Minibinder mutants against the translocase subunit YajC

The target is the preprotein translocase subunit YajC from Blattabacterium cuenoti, possibly only one domain of it, with this sequence: MIRPQIKKQKIEKKFQENLKKGNHIVTNSGIHGRIIDITDHFCILETITGKIKLERNIISKELTQLRYNNNNIIDYDKENKK
The binder is an 84-residue minibinder, and its starting sequence, the first parent, is: SSREEIRAVLKAGNGTLDRAEELVRSGRKREAIALLENAISAFSELIRRLESSGDESPDMQEVLRRPRIFSSLIRAMLDEIRSS

Modelled complex:
Amino acid sequence: MIRPQIKKQKIEKKFQENLKKGNHIVTNSGIHGRIIDITDHFCILETITGKIKLERNIISKELTQLRYNNNNIIDYDKENKK
Amino acid sequence: SSREEIRAVLKAGNGTLDRAEELVRSGRKREAIALLENAISAFSELIRRLESSGDESPDMQEVLRRPRIFSSLIRAMLDEIRSS
Repeated sequence: MIRPQIKKQKIEKKFQENLKKGNHIVTNSGIHGRIIDITDHFCILETITGKIKLERNIISKELTQLRYNNNNIIDYDKENKK
Repeated sequence: SSREEIRAVLKAGNGTLDRAEELVRSGRKREAIALLENAISAFSELIRRLESSGDESPDMQEVLRRPRIFSSLIRAMLDEIRSS
């Protein structure tokens, strides 16, 4: 139980550290966009309707990967290898 | 298998979202809406079939989680386009 939470936190941190201009992302509320500017605390997203300024921490790893990384689907029936 | 079916539907959904964005940028808003509506129907059908299996296990809930989340992403984009 504790080990899975620590691993999840490390994966989230790595995702956040790798965010950069040009990345396509999805927020926790489901807003889709491309990063056109990003700082330690916020980013500017280009969406289909315009530009919005958001807190960096509301960018969702799971939703972003689900939307933009089709090969990252977990196979529940076949077990993931480590 | 359920994994293969879900992967295929998610991949098709991603393609639909990509096309819908392109269509909106090209001023073809009605076509984007139609694609998103069709995708929502396809996801709803998949989810309904899996729910009808009668499997209430934690494994089935995990299998259903991503299709359910993705369906909400399609609906969010559809709502954004309709309100723009």
Nothing here has been tested at the bench: the structures are computed, and every effect on binding is a model's prediction.

Would you expect leucine in place of Glu62 to help this binder engage the target?
Result: No, predicted engagement seems unaffected, and the parent stays as it was. Glu62 of the binder sits on helix 3, where it makes only a glancing contact with the target's Tyr76. The leucine makes no lasting contact at all. We exchange a charged side chain for a greasy one and give up very little, probably because the glutamate was doing little here to begin with.

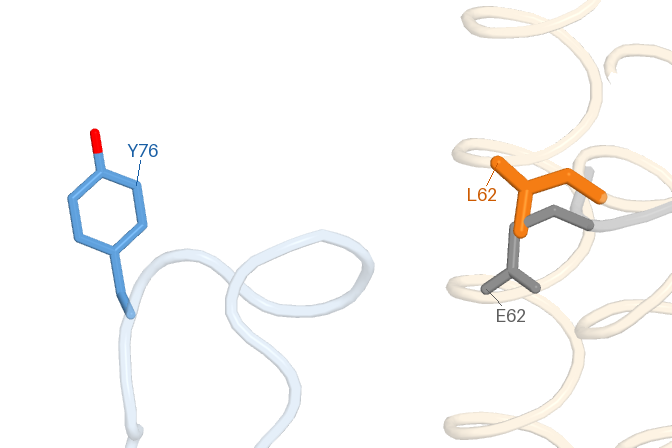
Leucine in place of the binder's Glu62, with the old side chain in gray, the new one in orange and the target's Tyr76 in blue. Throughout, dashed lines are the polar contacts of just the one model drawn; the text follows the consensus of the predictions, so the two can differ.

Does valine in place of Ala76 improve binding to the target?
Result: Yes, the model predicts better binding, and this mutant becomes the new parent. Position 76 is on the binder's helix 3. The alanine only grazes Gly30, on a strand of the target, while the valine rests firmly against it, and the binder's Leu73 now reaches Gly30 too. There is a price: the binder's Glu80 loses its hydrogen bonds to the target's Thr47 and Thr49, and its packing against Thr49. A likely reason for the net gain is the larger nonpolar side chain, which covers more of the target around that glycine.

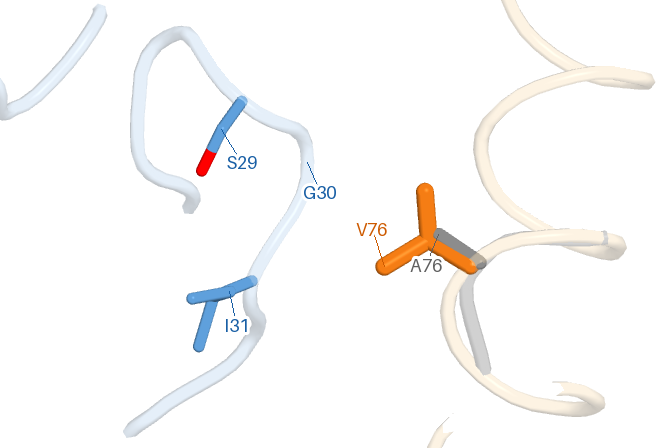
Valine in place of the binder's Ala76, beside Ser29, Gly30 and Ile31 of the target.

Does glutamate in place of Met77 strengthen the binding of the binder to the target?
Result: No, binding is predicted to get far weaker, and the parent is kept. Met77 is the next residue along helix 3, and in the parent it lies against the target's His32. For the glutamate the model offers no placement it trusts, so we can speak only of what is at stake: a nonpolar contact with His32. Presumably a charged side chain is a poor substitute for methionine in that role.

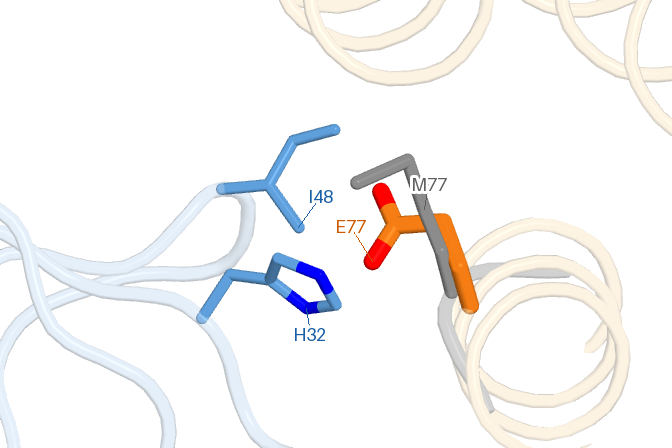
Glutamate in place of the binder's Met77, laid onto the parent's pose, near His32 and Ile48 of the target.

Now a double mutant. We are thinking about lysine in place of Arg65, together with tyrosine in place of Leu73, for the binder. Worth it?
Result: Probably not; binding is predicted to fall a long way, and neither mutation is carried forward. Both positions are on helix 3. In the parent, Arg65 forms a salt bridge with the target's Glu62, and Leu73 packs against the target's Gly30 and His32. Neither new side chain is placed with confidence. The lysine keeps the positive charge, whereas the tyrosine brings bulk and a hydroxyl to a nonpolar contact, so suspicion may lean toward the tyrosine. The pair alone cannot settle it.

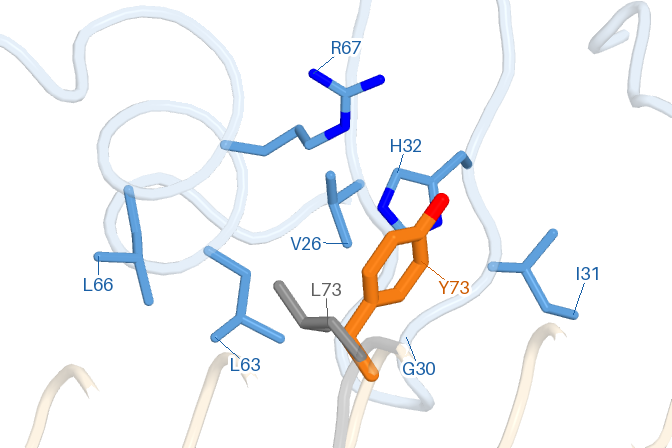
Tyrosine in place of the binder's Leu73, laid onto the parent's pose, among Val26, Gly30, Ile31, His32, Leu63, Leu66 and Arg67 of the target.

Is the variant with glycine in place of Arg65 an improvement over the parent for binding the target?
Result: No, it's a large step backward in the predictions, and the parent stands. We are at position 65 of helix 3 again, and the arginine's salt bridge with the target's Glu62 is what we put at risk. Glycine has no side chain to offer in return, and the model gives no reliable pose for the mutant. Two things may contribute: the positive charge is gone, and glycine tends to loosen a helix.

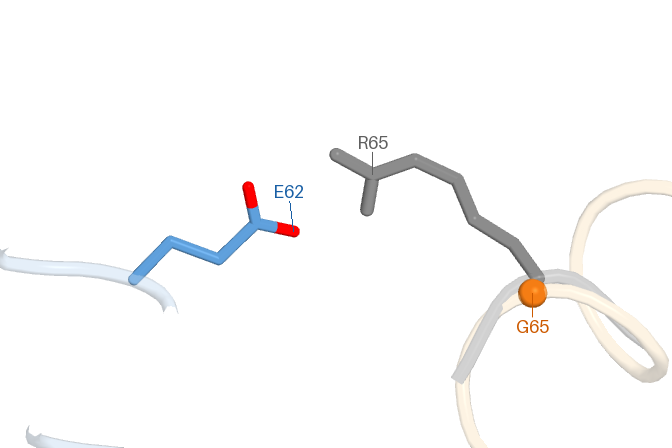
Glycine in place of the binder's Arg65, laid onto the parent's pose, near Glu62 of the target.

Would you expect leucine in place of Arg3 to help this binder engage the target?
Result: No, engagement is predicted to stay about the same, and the parent is unchanged. Arg3 is near the start of helix 1, and it only brushes the target's Asp77. The leucine finds no stable partner, although the binder's Arg7 picks up packing against the target's Ile74. Opposite charges at Arg3 and Asp77 look promising on paper, but so loose a contact probably contributes little.

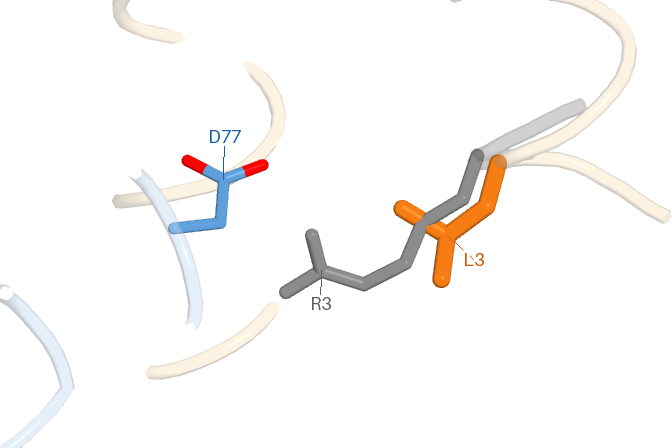
Leucine in place of the binder's Arg3, near Asp77 of the target.

Does arginine in place of Glu21 improve binding to the target?
Result: No, it is predicted to make binding much worse, and the mutation is dropped. Glu21, on helix 1, does two jobs in the parent: it packs against the target's Ile48 and forms a salt bridge with the target's Arg67. The arginine has no dependable modelled position. Charge offers a simple reading, since a positive side chain now faces the target's positive Arg67, and attraction probably turns into repulsion.

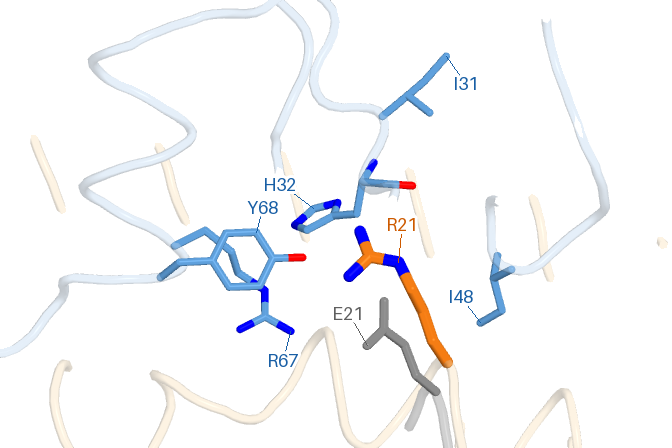
Arginine in place of the binder's Glu21, laid onto the parent's pose, with Ile31, His32, Ile48, Arg67 and Tyr68 of the target.

Do isoleucine in place of Val24 and tyrosine in place of Phe70, made together, strengthen the binding of the binder to the target?
Result: No, binding is predicted to get far weaker, and the parent remains. Val24, on helix 1, has only a faint contact with the target's Ile48. Phe70, on helix 3, packs against the target's Leu66. Neither replacement is confidently placed. Tyrosine stays aromatic but adds a polar hydroxyl, which may suit a greasy leucine less well. Still, the two mutations arrive together, and we can't say which one is responsible.

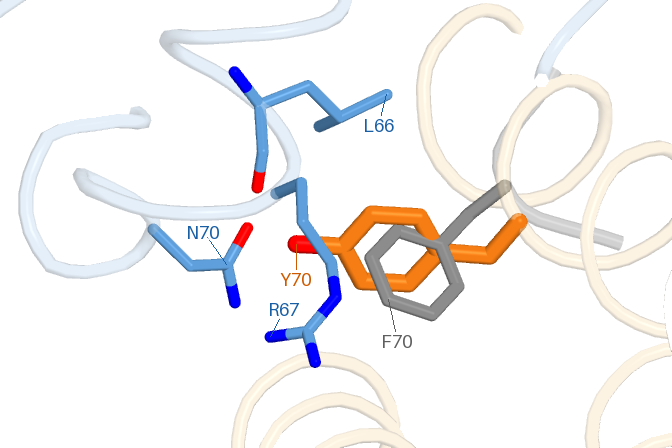
Tyrosine in place of the binder's Phe70, laid onto the parent's pose, near Leu66, Arg67 and Asn70 of the target.

Another pair. We are thinking about phenylalanine in place of Glu21 and aspartate in place of Glu80 for the binder. Worth it?
Result: Probably not; a large loss of binding is predicted, and both mutations are set aside. Glu21 is the helix 1 residue that packs against the target's Ile48 and pairs with its Arg67. Glu80, near the end of helix 3, packs against Ile48 as well. Phenylalanine has no charge to offer Arg67, and aspartate is a shorter version of glutamate. Either change could hurt. The mutant has no trustworthy pose, and the blame can't be divided between them.

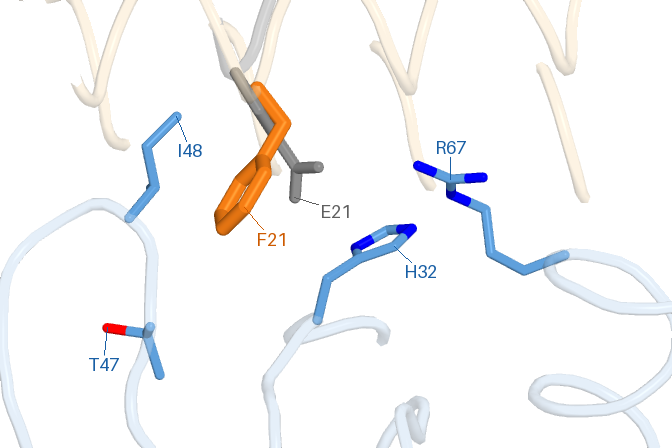
Phenylalanine in place of the binder's Glu21, laid onto the parent's pose, with His32, Thr47, Ile48 and Arg67 of the target.

Is the variant with proline in place of Asp18 an improvement over the parent for binding the target?
Result: No, it's a big step backward by the model's reckoning, and the parent holds its place. Asp18 is on helix 1 and forms a salt bridge with the target's Arg67. Proline carries no charge, so it cannot replace that link, and it is also known for disrupting helices. Either effect might account for the fall, and with no reliable placement for the proline we can't separate them.

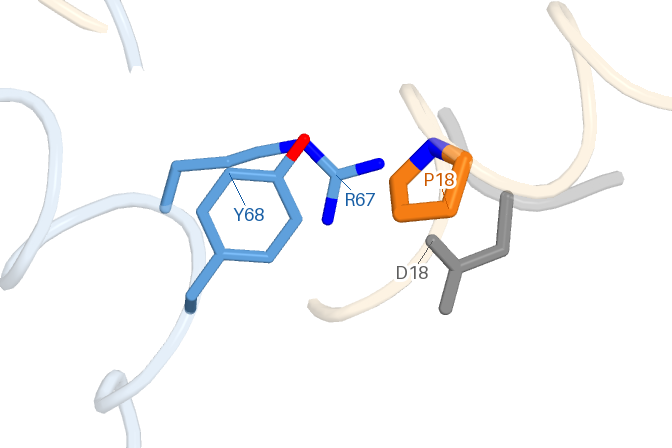
Proline in place of the binder's Asp18, laid onto the parent's pose, near Arg67 and Tyr68 of the target.

Would you expect histidine in place of Ile69 to help this binder engage the target?
Result: No, it should hinder engagement severely, according to the prediction, and the mutation goes no further. Ile69 is on helix 3, where it packs against the target's Leu66, one nonpolar side chain against another. The histidine isn't settled in any pose the model trusts. Its ring is more polar than isoleucine, which is probably a poor match for the leucine.

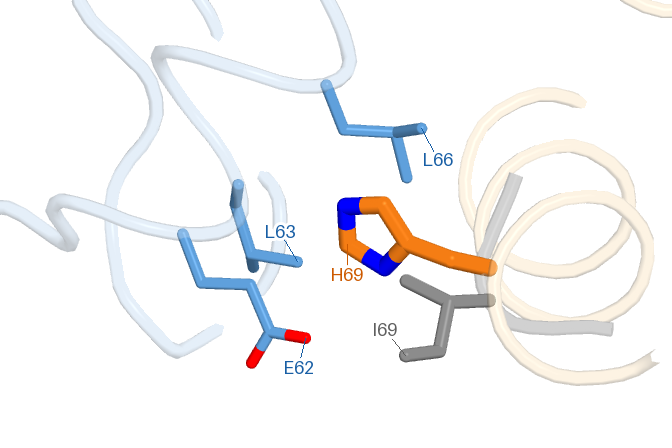
Histidine in place of the binder's Ile69, laid onto the parent's pose, near Glu62, Leu63 and Leu66 of the target.

Does lysine in place of Arg65, this time on its own, improve binding to the target?
Result: No, it's predicted to be roughly neutral, and the parent keeps its arginine. The salt bridge with the target's Glu62 fades to a light touch, yet the ranking hardly moves. Perhaps a positive charge near Glu62 is enough, even without a firm contact. This also informs the earlier double mutant: since lysine is tolerated alone in the same parent, the large loss there points to tyrosine at position 73, or to the two acting together.

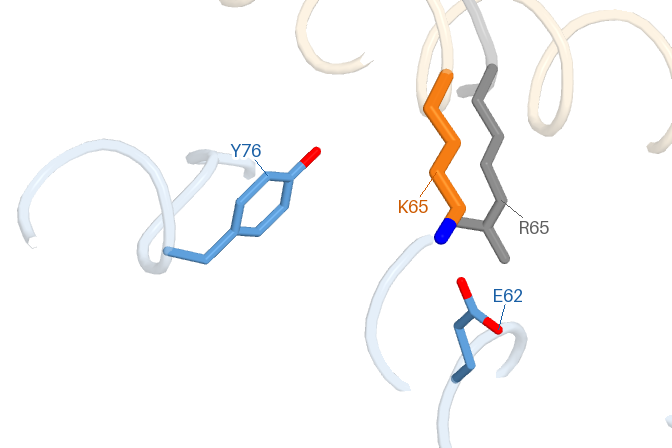
Lysine in place of the binder's Arg65, near Glu62 and Tyr76 of the target.

Does leucine in place of Lys11 strengthen the binding of the binder to the target?
Result: No, binding is predicted to get far weaker, and the parent is retained. This one is a puzzle. Lys11 is on helix 1 and has no lasting contact with the target, so there is no visible partner to lose. The leucine has no confident position either. The contacts simply don't explain the size of the fall, and it is more honest to leave it open.

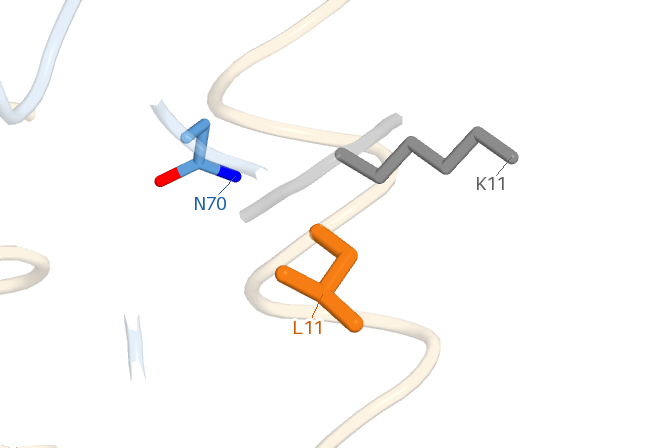
Leucine in place of the binder's Lys11, laid onto the parent's pose, near Asn70 of the target.

We are thinking about valine in place of Leu10 for the binder. Worth it?
Result: Probably, yes. A gain in binding is predicted, and the mutant becomes the parent. Position 10 is on helix 1, and both the old leucine and the new valine pack against the target's Leu66. The differences lie elsewhere: the side chain of the binder's Asn14 gains a hydrogen bond to the backbone of the target's Arg67, while the binder's Glu80 lets go of Ile48. The new hydrogen bond may be part of the gain, though the contacts don't prove it.

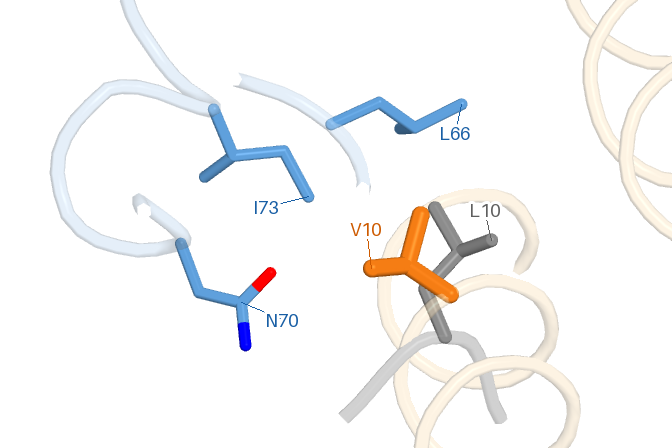
Valine in place of the binder's Leu10, near Leu66, Asn70 and Ile73 of the target.

Is the variant with arginine in place of Ala34 and glutamine in place of Glu80 an improvement over the parent for binding the target?
Result: Yes, a predicted improvement, and both mutations are carried forward. Position 34, on helix 2, has no steady contact with the target before or after. At position 80, on helix 3, the glutamate only skims the target's Ile31, Thr47, Ile48 and Thr49, whereas the glutamine forms a hydrogen bond to Thr49. A neutral polar side chain plausibly suits that threonine. But the mutations come as a pair, so the glutamine can't be given sole credit.

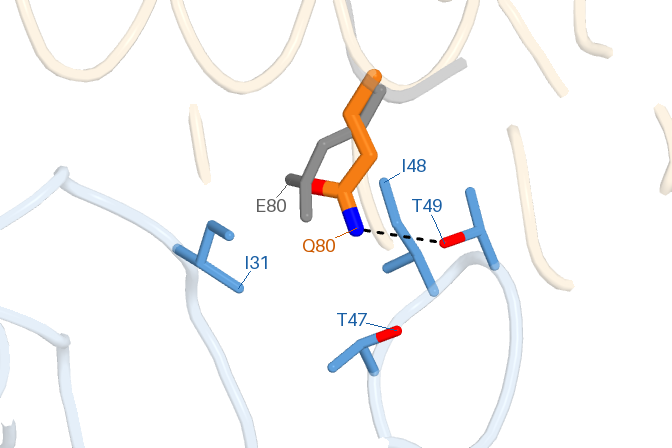
Glutamine in place of the binder's Glu80, with Ile31, Thr47, Ile48 and Thr49 of the target.

Would you expect methionine in place of Glu62 to help this binder engage the target?
Result: No, predicted engagement seems unaffected, and the parent stays. This is the helix 3 position where leucine was tried earlier. In the present parent the glutamate has no stable contact with the target, and neither does the methionine. With no partner on either side of the change, a flat result is no surprise.

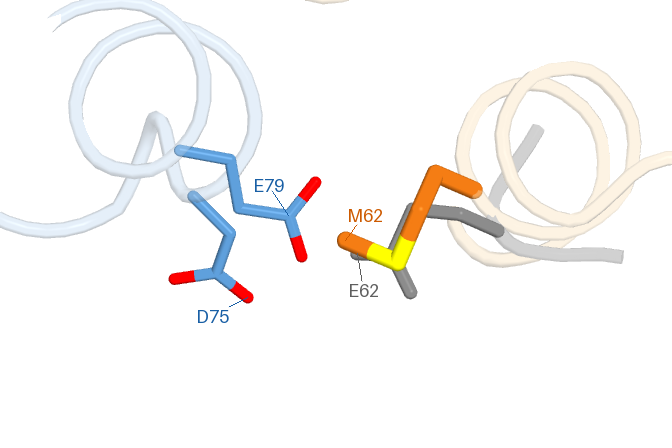
Methionine in place of the binder's Glu62, near Asp75 and Glu79 of the target.

Does glutamine in place of Arg7 improve binding to the target?
Result: No, the prediction is roughly neutral, and the arginine remains in the parent. Arg7 is on helix 1. In the starting design it packs against the target's Ile73, but in the current parent it holds no lasting contact, and the glutamine finds none. Removing the positive charge seems to cost nothing, probably because the charge has no settled partner here.

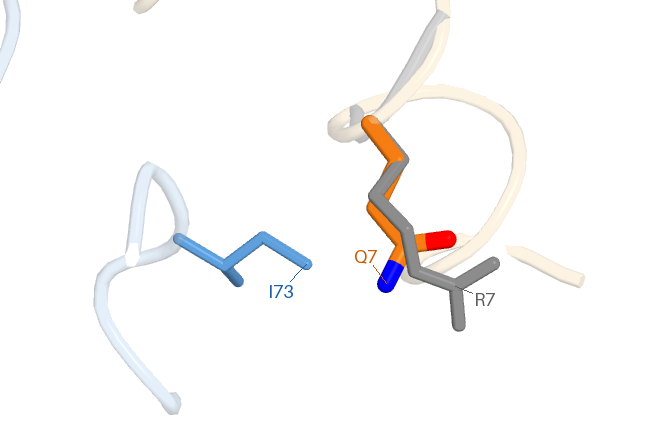
Glutamine in place of the binder's Arg7, with the old binder laid onto the new pose, near Ile73 of the target.

So where does the parent end up? It carries four mutations: valine in place of Leu10, arginine in place of Ala34, valine in place of Ala76 and glutamine in place of Glu80. The model predicts far better binding than for the starting design, with a confident interface. This is the best design overall: SSREEIRAVVKAGNGTLDRAEELVRSGRKREAIRLLENAISAFSELIRRLESSGDESPDMQEVLRRPRIFSSLIRVMLDQIRSS

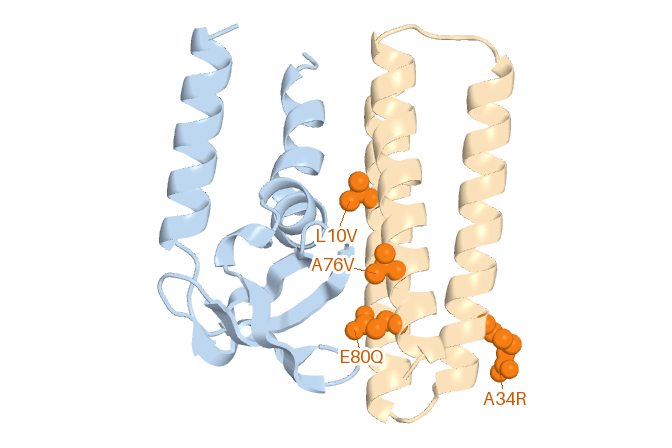
The whole final complex, with the target in pale blue, the binder in pale orange, and the side chains that differ from the start as orange spheres.

What, then, does this target want from a binder? The predictions favor two helices working side by side. On helix 1, they favor acidic side chains at 18 and 21, facing the target's Arg67, with Asn14 and Leu17 beside them. A positive charge at 21 is predicted to be very costly, and so is proline at 18. A small nonpolar residue at 10 suits the target's Leu66.

On helix 3, they favor nonpolar side chains at 69, 70, 73, 76 and 77, set against the target's Leu66, Gly30 and His32. Polar or charged replacements are best avoided at 69 and 77. Tyrosine at 70 or 73 is also suspect, though it was never tried alone at either. Position 65 wants a positive charge near the target's Glu62: arginine or lysine will do, but not glycine. At position 80, glutamine looks promising for its hydrogen bond to Thr49, with the reservation that it came with a second mutation.

Positions 3, 7 and 62 appear tolerant of the changes tried, so they are unlikely places to look for large gains. And keep Lys11, even though its contacts don't tell us why: a residue that seems idle at the interface may still matter to the prediction.